The starting design is a 91-residue minibinder that lays two helices against its target, the transcription antitermination factor NusB from the Microgenomates group.

Target sequence: MKSKNDPRHQQRIKSIQALFAWGITGNLDDDTISPVIGEISKIDDLIKTAAPKWPIEQINKVELAILRYAIWELKNQPQTPPKVIIDEAIEISKEFCDTNSSAFVNAVLGNIYKKQNG

Starting binder: MSPEERRREIARKFRVIRIFTGMTLEGLDAIGRTLRKDVRDIRASDSLGRGEKRRKIREAIERFHRDTRSTLKEHREKVRELLRAIRELAQ

A model of the two together, with the target as the first chain:
Amino acid sequence: MKSKNDPRHQQRIKSIQALFAWGITGNLDDDTISPVIGEISKIDDLIKTAAPKWPIEQINKVELAILRYAIWELKNQPQTPPKVIIDEAIEISKEFCDTNSSAFVNAVLGNIYKKQNG
Amino acid sequence: MSPEERRREIARKFRVIRIFTGMTLEGLDAIGRTLRKDVRDIRASDSLGRGEKRRKIREAIERFHRDTRSTLKEHREKVRELLRAIRELAQ
Repeated sequence: MKSKNDPRHQQRIKSIQALFAWGITGNLDDDTISPVIGEISKIDDLIKTAAPKWPIEQINKVELAILRYAIWELKNQPQTPPKVIIDEAIEISKEFCDTNSSAFVNAVLGNIYKKQNG
Repeated sequence: MSPEERRREIARKFRVIRIFTGMTLEGLDAIGRTLRKDVRDIRASDSLGRGEKRRKIREAIERFHRDTRSTLKEHREKVRELLRAIRELAQ
């Protein structure tokens, strides 16, 4: 199990926090998430397809931020193994949301990954 | 569920409340920074008349209130859900 002080883990948390704040205000105050926001429509379309029962506005905003960042990594960070990306998103969701949230995050990311590589 | 597992799960839910509250505070801080930036930019504009500046400032304040209410509502709802689950586990 990797340390919670791992720089990569902390950077993901920081990016997720920035996406959460952006989700509230619509204001891009932190340039580090600009690449994610530049693809937000495509990312949200993948979420809608993978979780059709859940309109985006009904998804918990912290879970949504976790999903958005993880999907961006899956699309844009080929040097990072997909299992690492998905496991990190699950771990963060357990820390920030609740155990039940990690099942939702896992199901959505699993569907997106399988569809892109199936 | 064993008594030990029950105690661990209660403790974990209290940790989630604390962490989610921290995220909520970060969101409120961003809302405040956005209002301050918007007011500063509007007041500094050379292209806006005085009446238009007042209108845009009023709109920025309205967004601040809307975003604040929504953020606090979501926090309240999530915490109530977690506290309910804690009460059920504690029985």

The binder's first helix makes most of the contacts. Its Val16, Ile19, Phe20 and Met23 cover a largely nonpolar patch that includes target Phe20, Val62, Phe96 and Cys97, with salt bridges to target Asp98 and Asp29 on either side. The second helix meets target Ile24 and Lys61. All structures and outcomes here are computed, not measured. Every replacement is in the binder.

What does Arg12Lys do to the starting design? The mutant scores below it. Arg12 forms a salt bridge with target Asp98 and hydrogen bonds to target Thr99 and the Lys94 backbone. The mutant has no reliable pose, but lysine keeps the charge, so arginine's reach and branched hydrogen-bonding group probably matter.

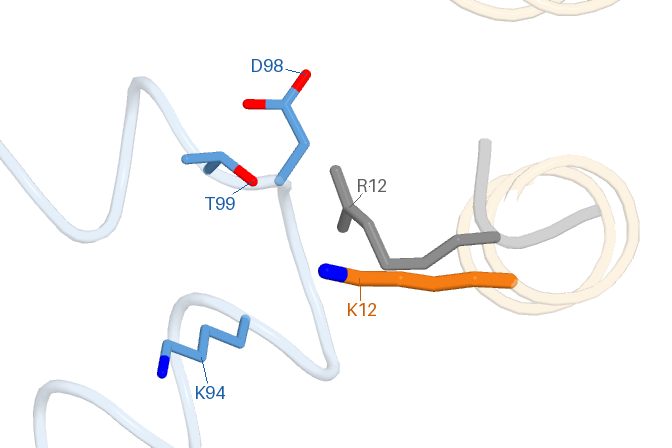
Arg12Lys beside target Lys94, Asp98 and Thr99, with the old side chain gray, the new one orange and target residues blue. Only one of the repeated predictions is pictured each time, with dashes for its possible hydrogen bonds; the text goes by what most predictions agree on, which may be fewer bonds.

How does Val16Arg + Ala30Glu fare? It is far inferior to the start by the score. Val16 rests against target Cys97, while Ala30 grazes target Ala21 and Thr25. Long, charged side chains may fit poorly here, but the mutant cannot be placed with confidence, and neither replacement can be singled out.

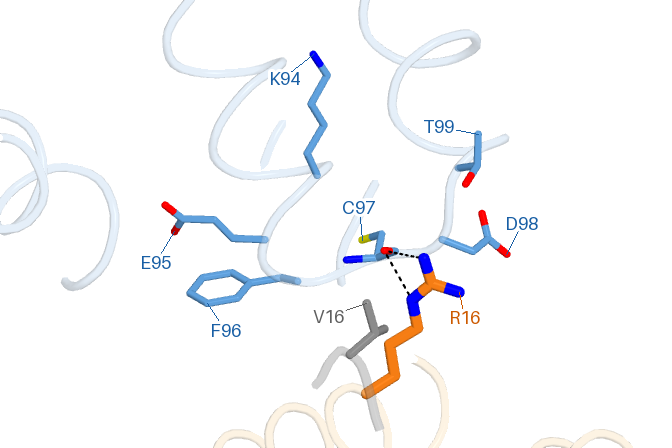
Val16Arg beside target residues Lys94 through Thr99.

What about Thr24Ile? It outperforms the start in silico by a wide margin and becomes the current lead. Thr24 has no consistent target contact, and isoleucine only brushes target Phe20. Elsewhere, binder Phe20 gains packing against target Cys97, and binder Ala30 against target Ala21. Exchanging a hydroxyl for hydrocarbon may help seat the whole helix, since the direct contact seems too light to explain the gain.

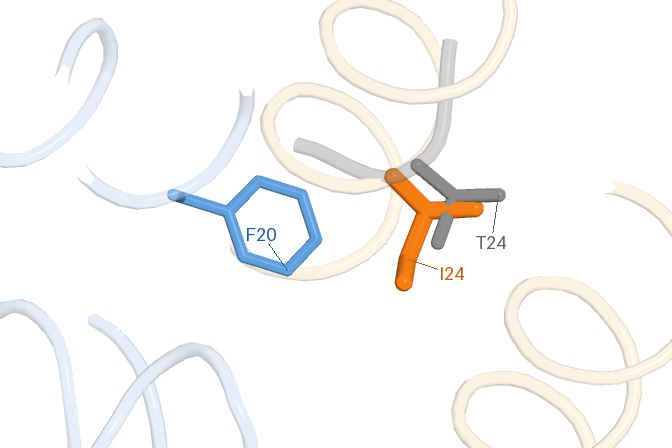
Thr24Ile beside target Phe20.

How does Phe20Asp compare with the current lead? It scores far below. The binder's ring lies against target Val62 and Cys97, and the mutant yields no dependable pose. Aspartate likely removes that hydrophobic packing while putting a charge where water cannot easily reach it.

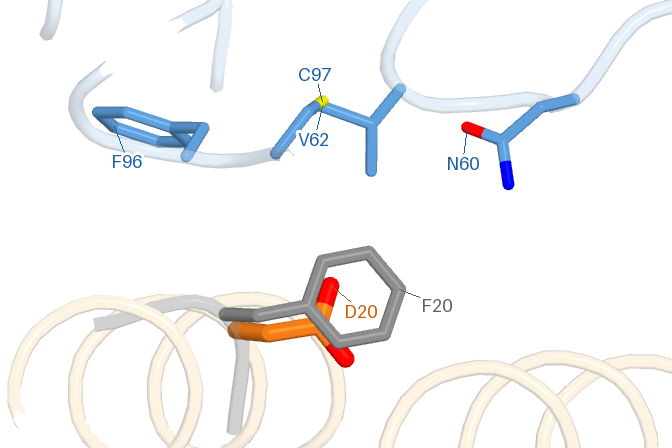
Phe20Asp with target Asn60, Val62, Phe96 and Cys97.

What follows from Ile31Trp + Glu74Ile? The pair greatly underperforms the current lead in silico. Binder Ile31 sits against target Ile24, while Glu74 hydrogen bonds to target Asn60 and the backbone of Lys61 and Val62. Tryptophan may be too bulky, and an isoleucine side chain cannot make those bonds. The new pose is uncertain, and either replacement could be responsible.

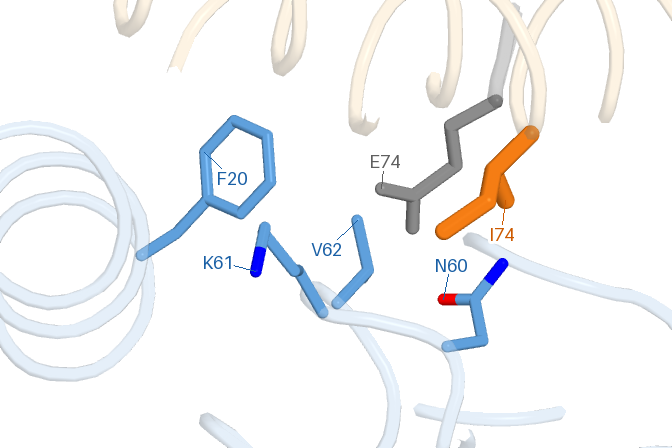
Glu74Ile, laid onto the earlier design's pose, with target Phe20, Asn60, Lys61 and Val62.

What happens with Ile24Leu? By the score, it is far inferior to the current lead. Binder Ile24 makes only glancing contact with target Phe20, yet leucine leaves the placement unresolved. Hydrophobicity alone does not explain this. Because threonine also scores far lower, the position may need both a nonpolar side chain and branching next to the backbone.

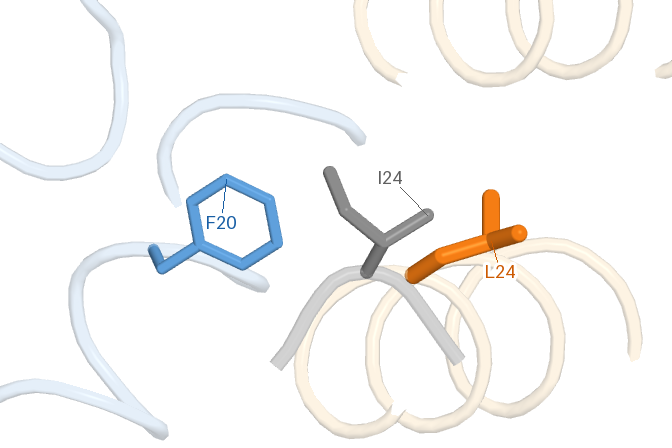
Ile24Leu beside target Phe20.

Where does Leu82Asn land? It scores far below the current lead. Leu82, on the second helix, leans on target Asp98, and no trustworthy pose emerges with asparagine. The polar amide may give up that packing or unsettle the binder's own helices.

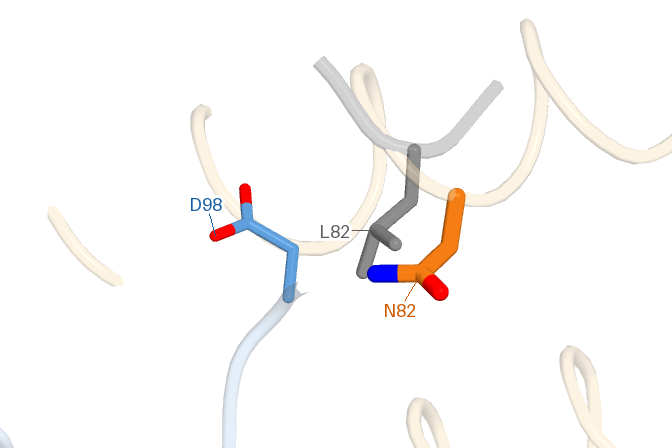
Leu82Asn beside target Asp98.

What is the effect of Val16Tyr + Lys37His? The mutant underperforms the current lead heavily in silico. Val16 nestles against target Cys97 and Asp98, whereas Lys37 just reaches target Asn27. Crowding by the tyrosine ring is plausible, but there is no firm pose to inspect, and histidine may contribute.

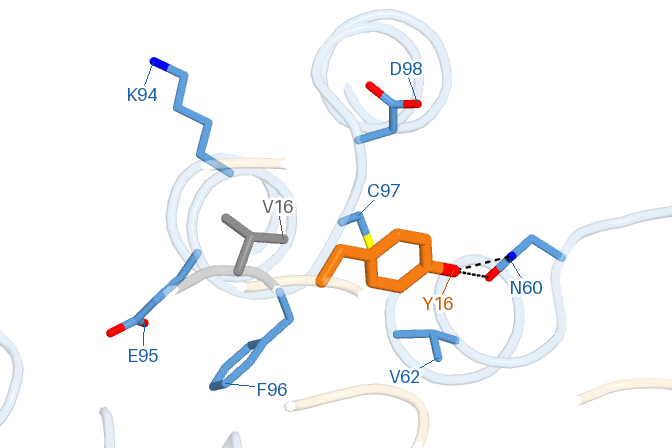
Val16Tyr with target Asn60, Val62 and Lys94 through Asp98.

How does Glu26Tyr + Asp67Asn do? It is superior by the score and becomes the current lead, retaining Thr24Ile. Glu26 has no regular partner on the target, but tyrosine lies against target Gln17 and Ala21. Asn67 keeps aspartate's packing against target Ile24 and adds a hydrogen bond to its backbone, while binder Arg12 now sits near the like-charged target Lys94. The ring's broad surface or the amide's ability to donate a hydrogen bond could explain the gain.

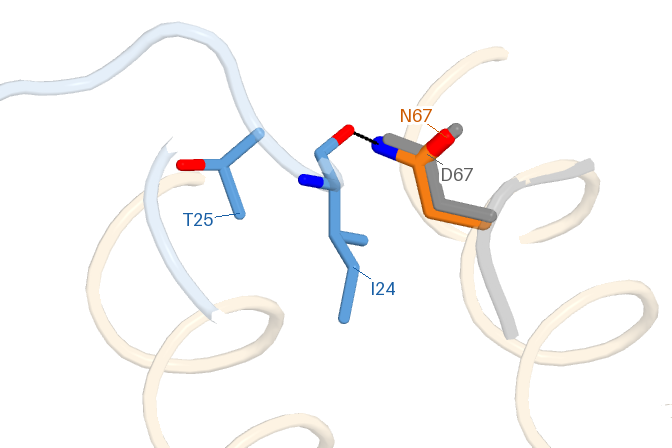
Asp67Asn beside target Ile24 and Thr25.

What does Lys13Arg change? It scores below the current lead. Lysine's salt bridge to target Asp98 gives way to a faint contact with target Thr99, and binder Lys78 loses its hydrogen bond to the target's Cys97 backbone. The larger arginine apparently positions the same charge less well.

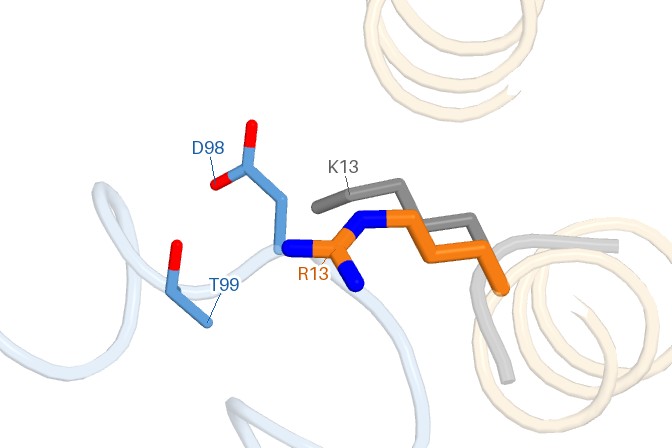
Lys13Arg beside target Asp98 and Thr99.

And His75Tyr? It scores about level with the current lead and is not kept. Neither ring makes a lasting contact with the target, which probably explains the indifference.

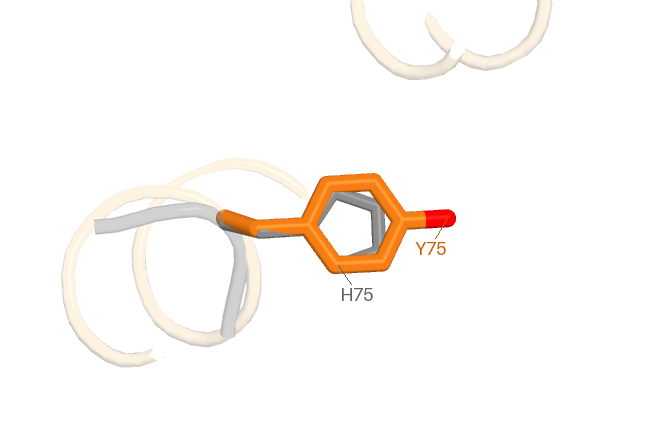
His75Tyr, with no target residue close enough to be drawn.

What comes of Gly27Ala + Ala30Glu? It is inferior to the current lead by the score. Gly27 skims target Phe20 and Ile24, whereas alanine meets target Ala21 in a shifted pose. Glu30 trades light contact with target Ala21 and Thr25 for a place near the negative target Asp30. Binder Arg12 loses its salt bridge to target Asp98, although new hydrogen bonds form nearby. Added bulk, charge repulsion or both may be at work.

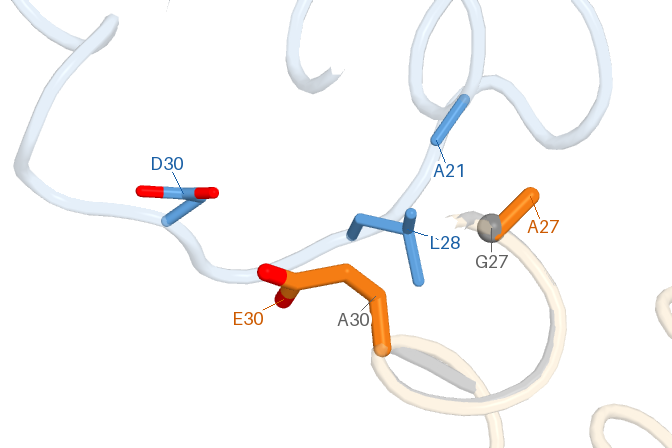
Gly27Ala + Ala30Glu, with the old binder laid onto the new pose, near target Ala21, Leu28 and Asp30.

How does Asn67Asp + Glu74Gln compare? It roughly matches the current lead in silico and is not adopted. Asp67 still rests on target Ile24 but loses the backbone hydrogen bond. Gln74 keeps the bond to the target's Lys61 backbone, without glutamate's packing or its bond to target Asn60. Unless the replacements offset each other, Tyr26 is the likelier source of the earlier gain.

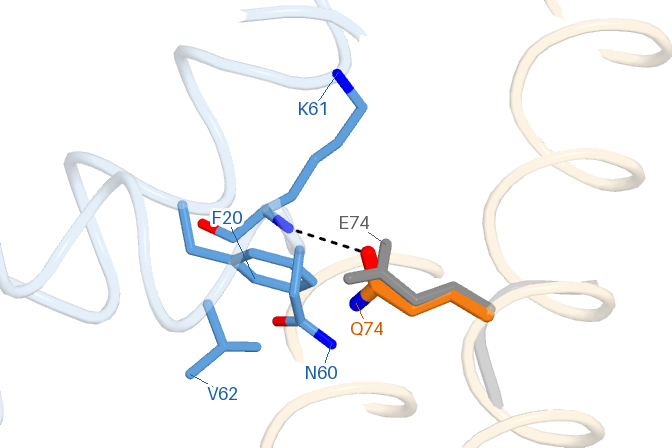
Glu74Gln with target Phe20, Asn60, Lys61 and Val62.

What does Val16Asn + Arg33Lys do? The mutant underperforms the current lead in silico. Asn16 keeps valine's contact with target Cys97, though not Asp98, and hydrogen bonds to the target backbone at Lys94 and Glu95. Lys33 drops arginine's salt bridge to target Asp29, and binder Arg12 and Lys13 lose theirs to target Asp98. The lost charge pairing seems to outweigh the new bonds, though each replacement's share is unknown.

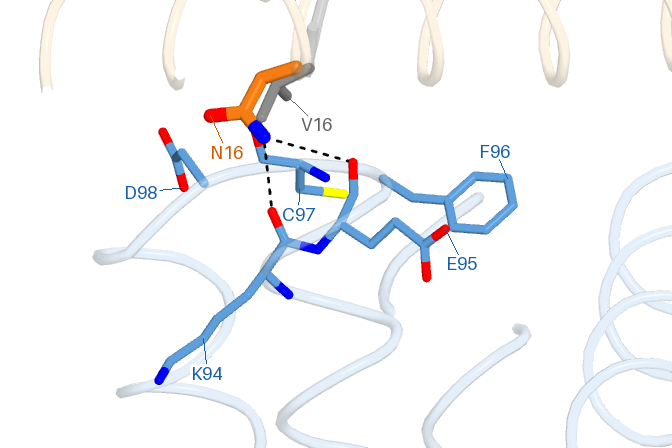
Val16Asn beside target residues Lys94 through Asp98.

Where does Arg12Gln + Ile24Leu stand? It scores far below the current lead. Neutral Gln12 gives up arginine's links to target Asp98 and Thr99 and merely grazes target Lys94, while Leu24 loses the light touch on target Phe20. Target Asp98 also parts from binder Lys13 and pairs with binder Lys78. Ile24Leu alone causes a large drop in an earlier lead, so glutamine need not be the main cause.

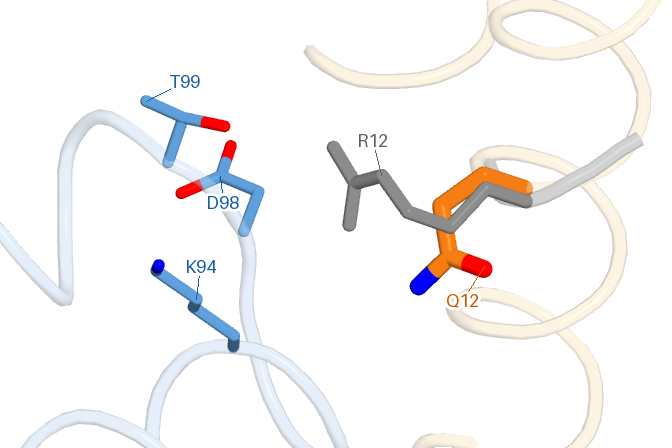
Arg12Gln beside target Lys94, Asp98 and Thr99.

What about Glu74Gln by itself? It is about equal by the score, and the current lead stays. Glutamine packs less than glutamate but preserves the hydrogen bonds to target Asn60 and the Lys61 backbone, so the negative charge appears dispensable. This also suggests that Asn67Asp, tried alongside it earlier, costs little.

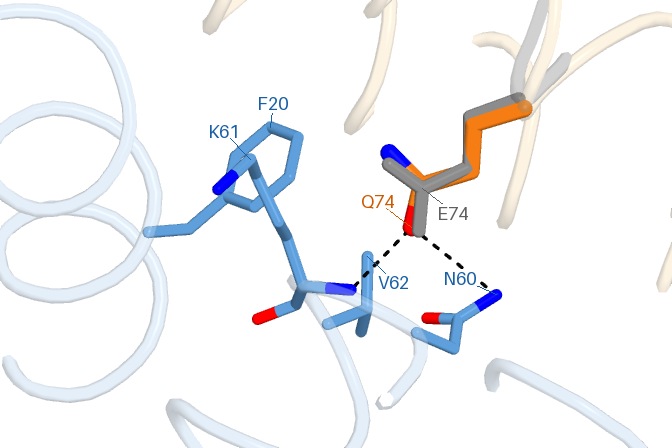
Glu74Gln beside target Phe20, Asn60, Lys61 and Val62.

The best design overall carries Thr24Ile + Glu26Tyr + Asp67Asn. It scores far above the start, and its interface is predicted with confidence.

Final binder: MSPEERRREIARKFRVIRIFTGMILYGLDAIGRTLRKDVRDIRASDSLGRGEKRRKIREAIERFHRNTRSTLKEHREKVRELLRAIRELAQ

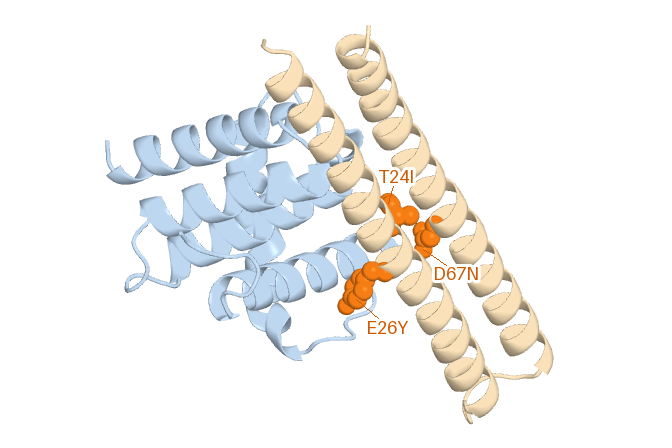
The whole final complex, with the target pale blue, the binder pale orange and side chains that differ from the start as orange spheres.

Against this target, the predictions favor a nonpolar center, with binder Val16, Ile19, Phe20 and Met23 covering the patch around target Val62, Phe96 and Cys97. Beside it, they favor isoleucine over threonine or leucine at binder position 24, and probably tyrosine at 26 to reach target Gln17 and Ala21. Around target Asp98, they favor binder Arg12 and Lys13 for salt bridges and Leu82 for packing. Binder positions 67 and 74 accept either an acid or its amide, with 74 hydrogen bonding to the target's Lys61 backbone in both forms.

The predictions disfavor aspartate at binder position 20, asparagine at 82, and treating arginine and lysine as interchangeable at 12 and 13. Bulky or polar residues at 16, glutamate at 30, added bulk at 27 or 31, lysine at 33 and a nonpolar residue at 74 also look unpromising, though that evidence comes only from paired replacements.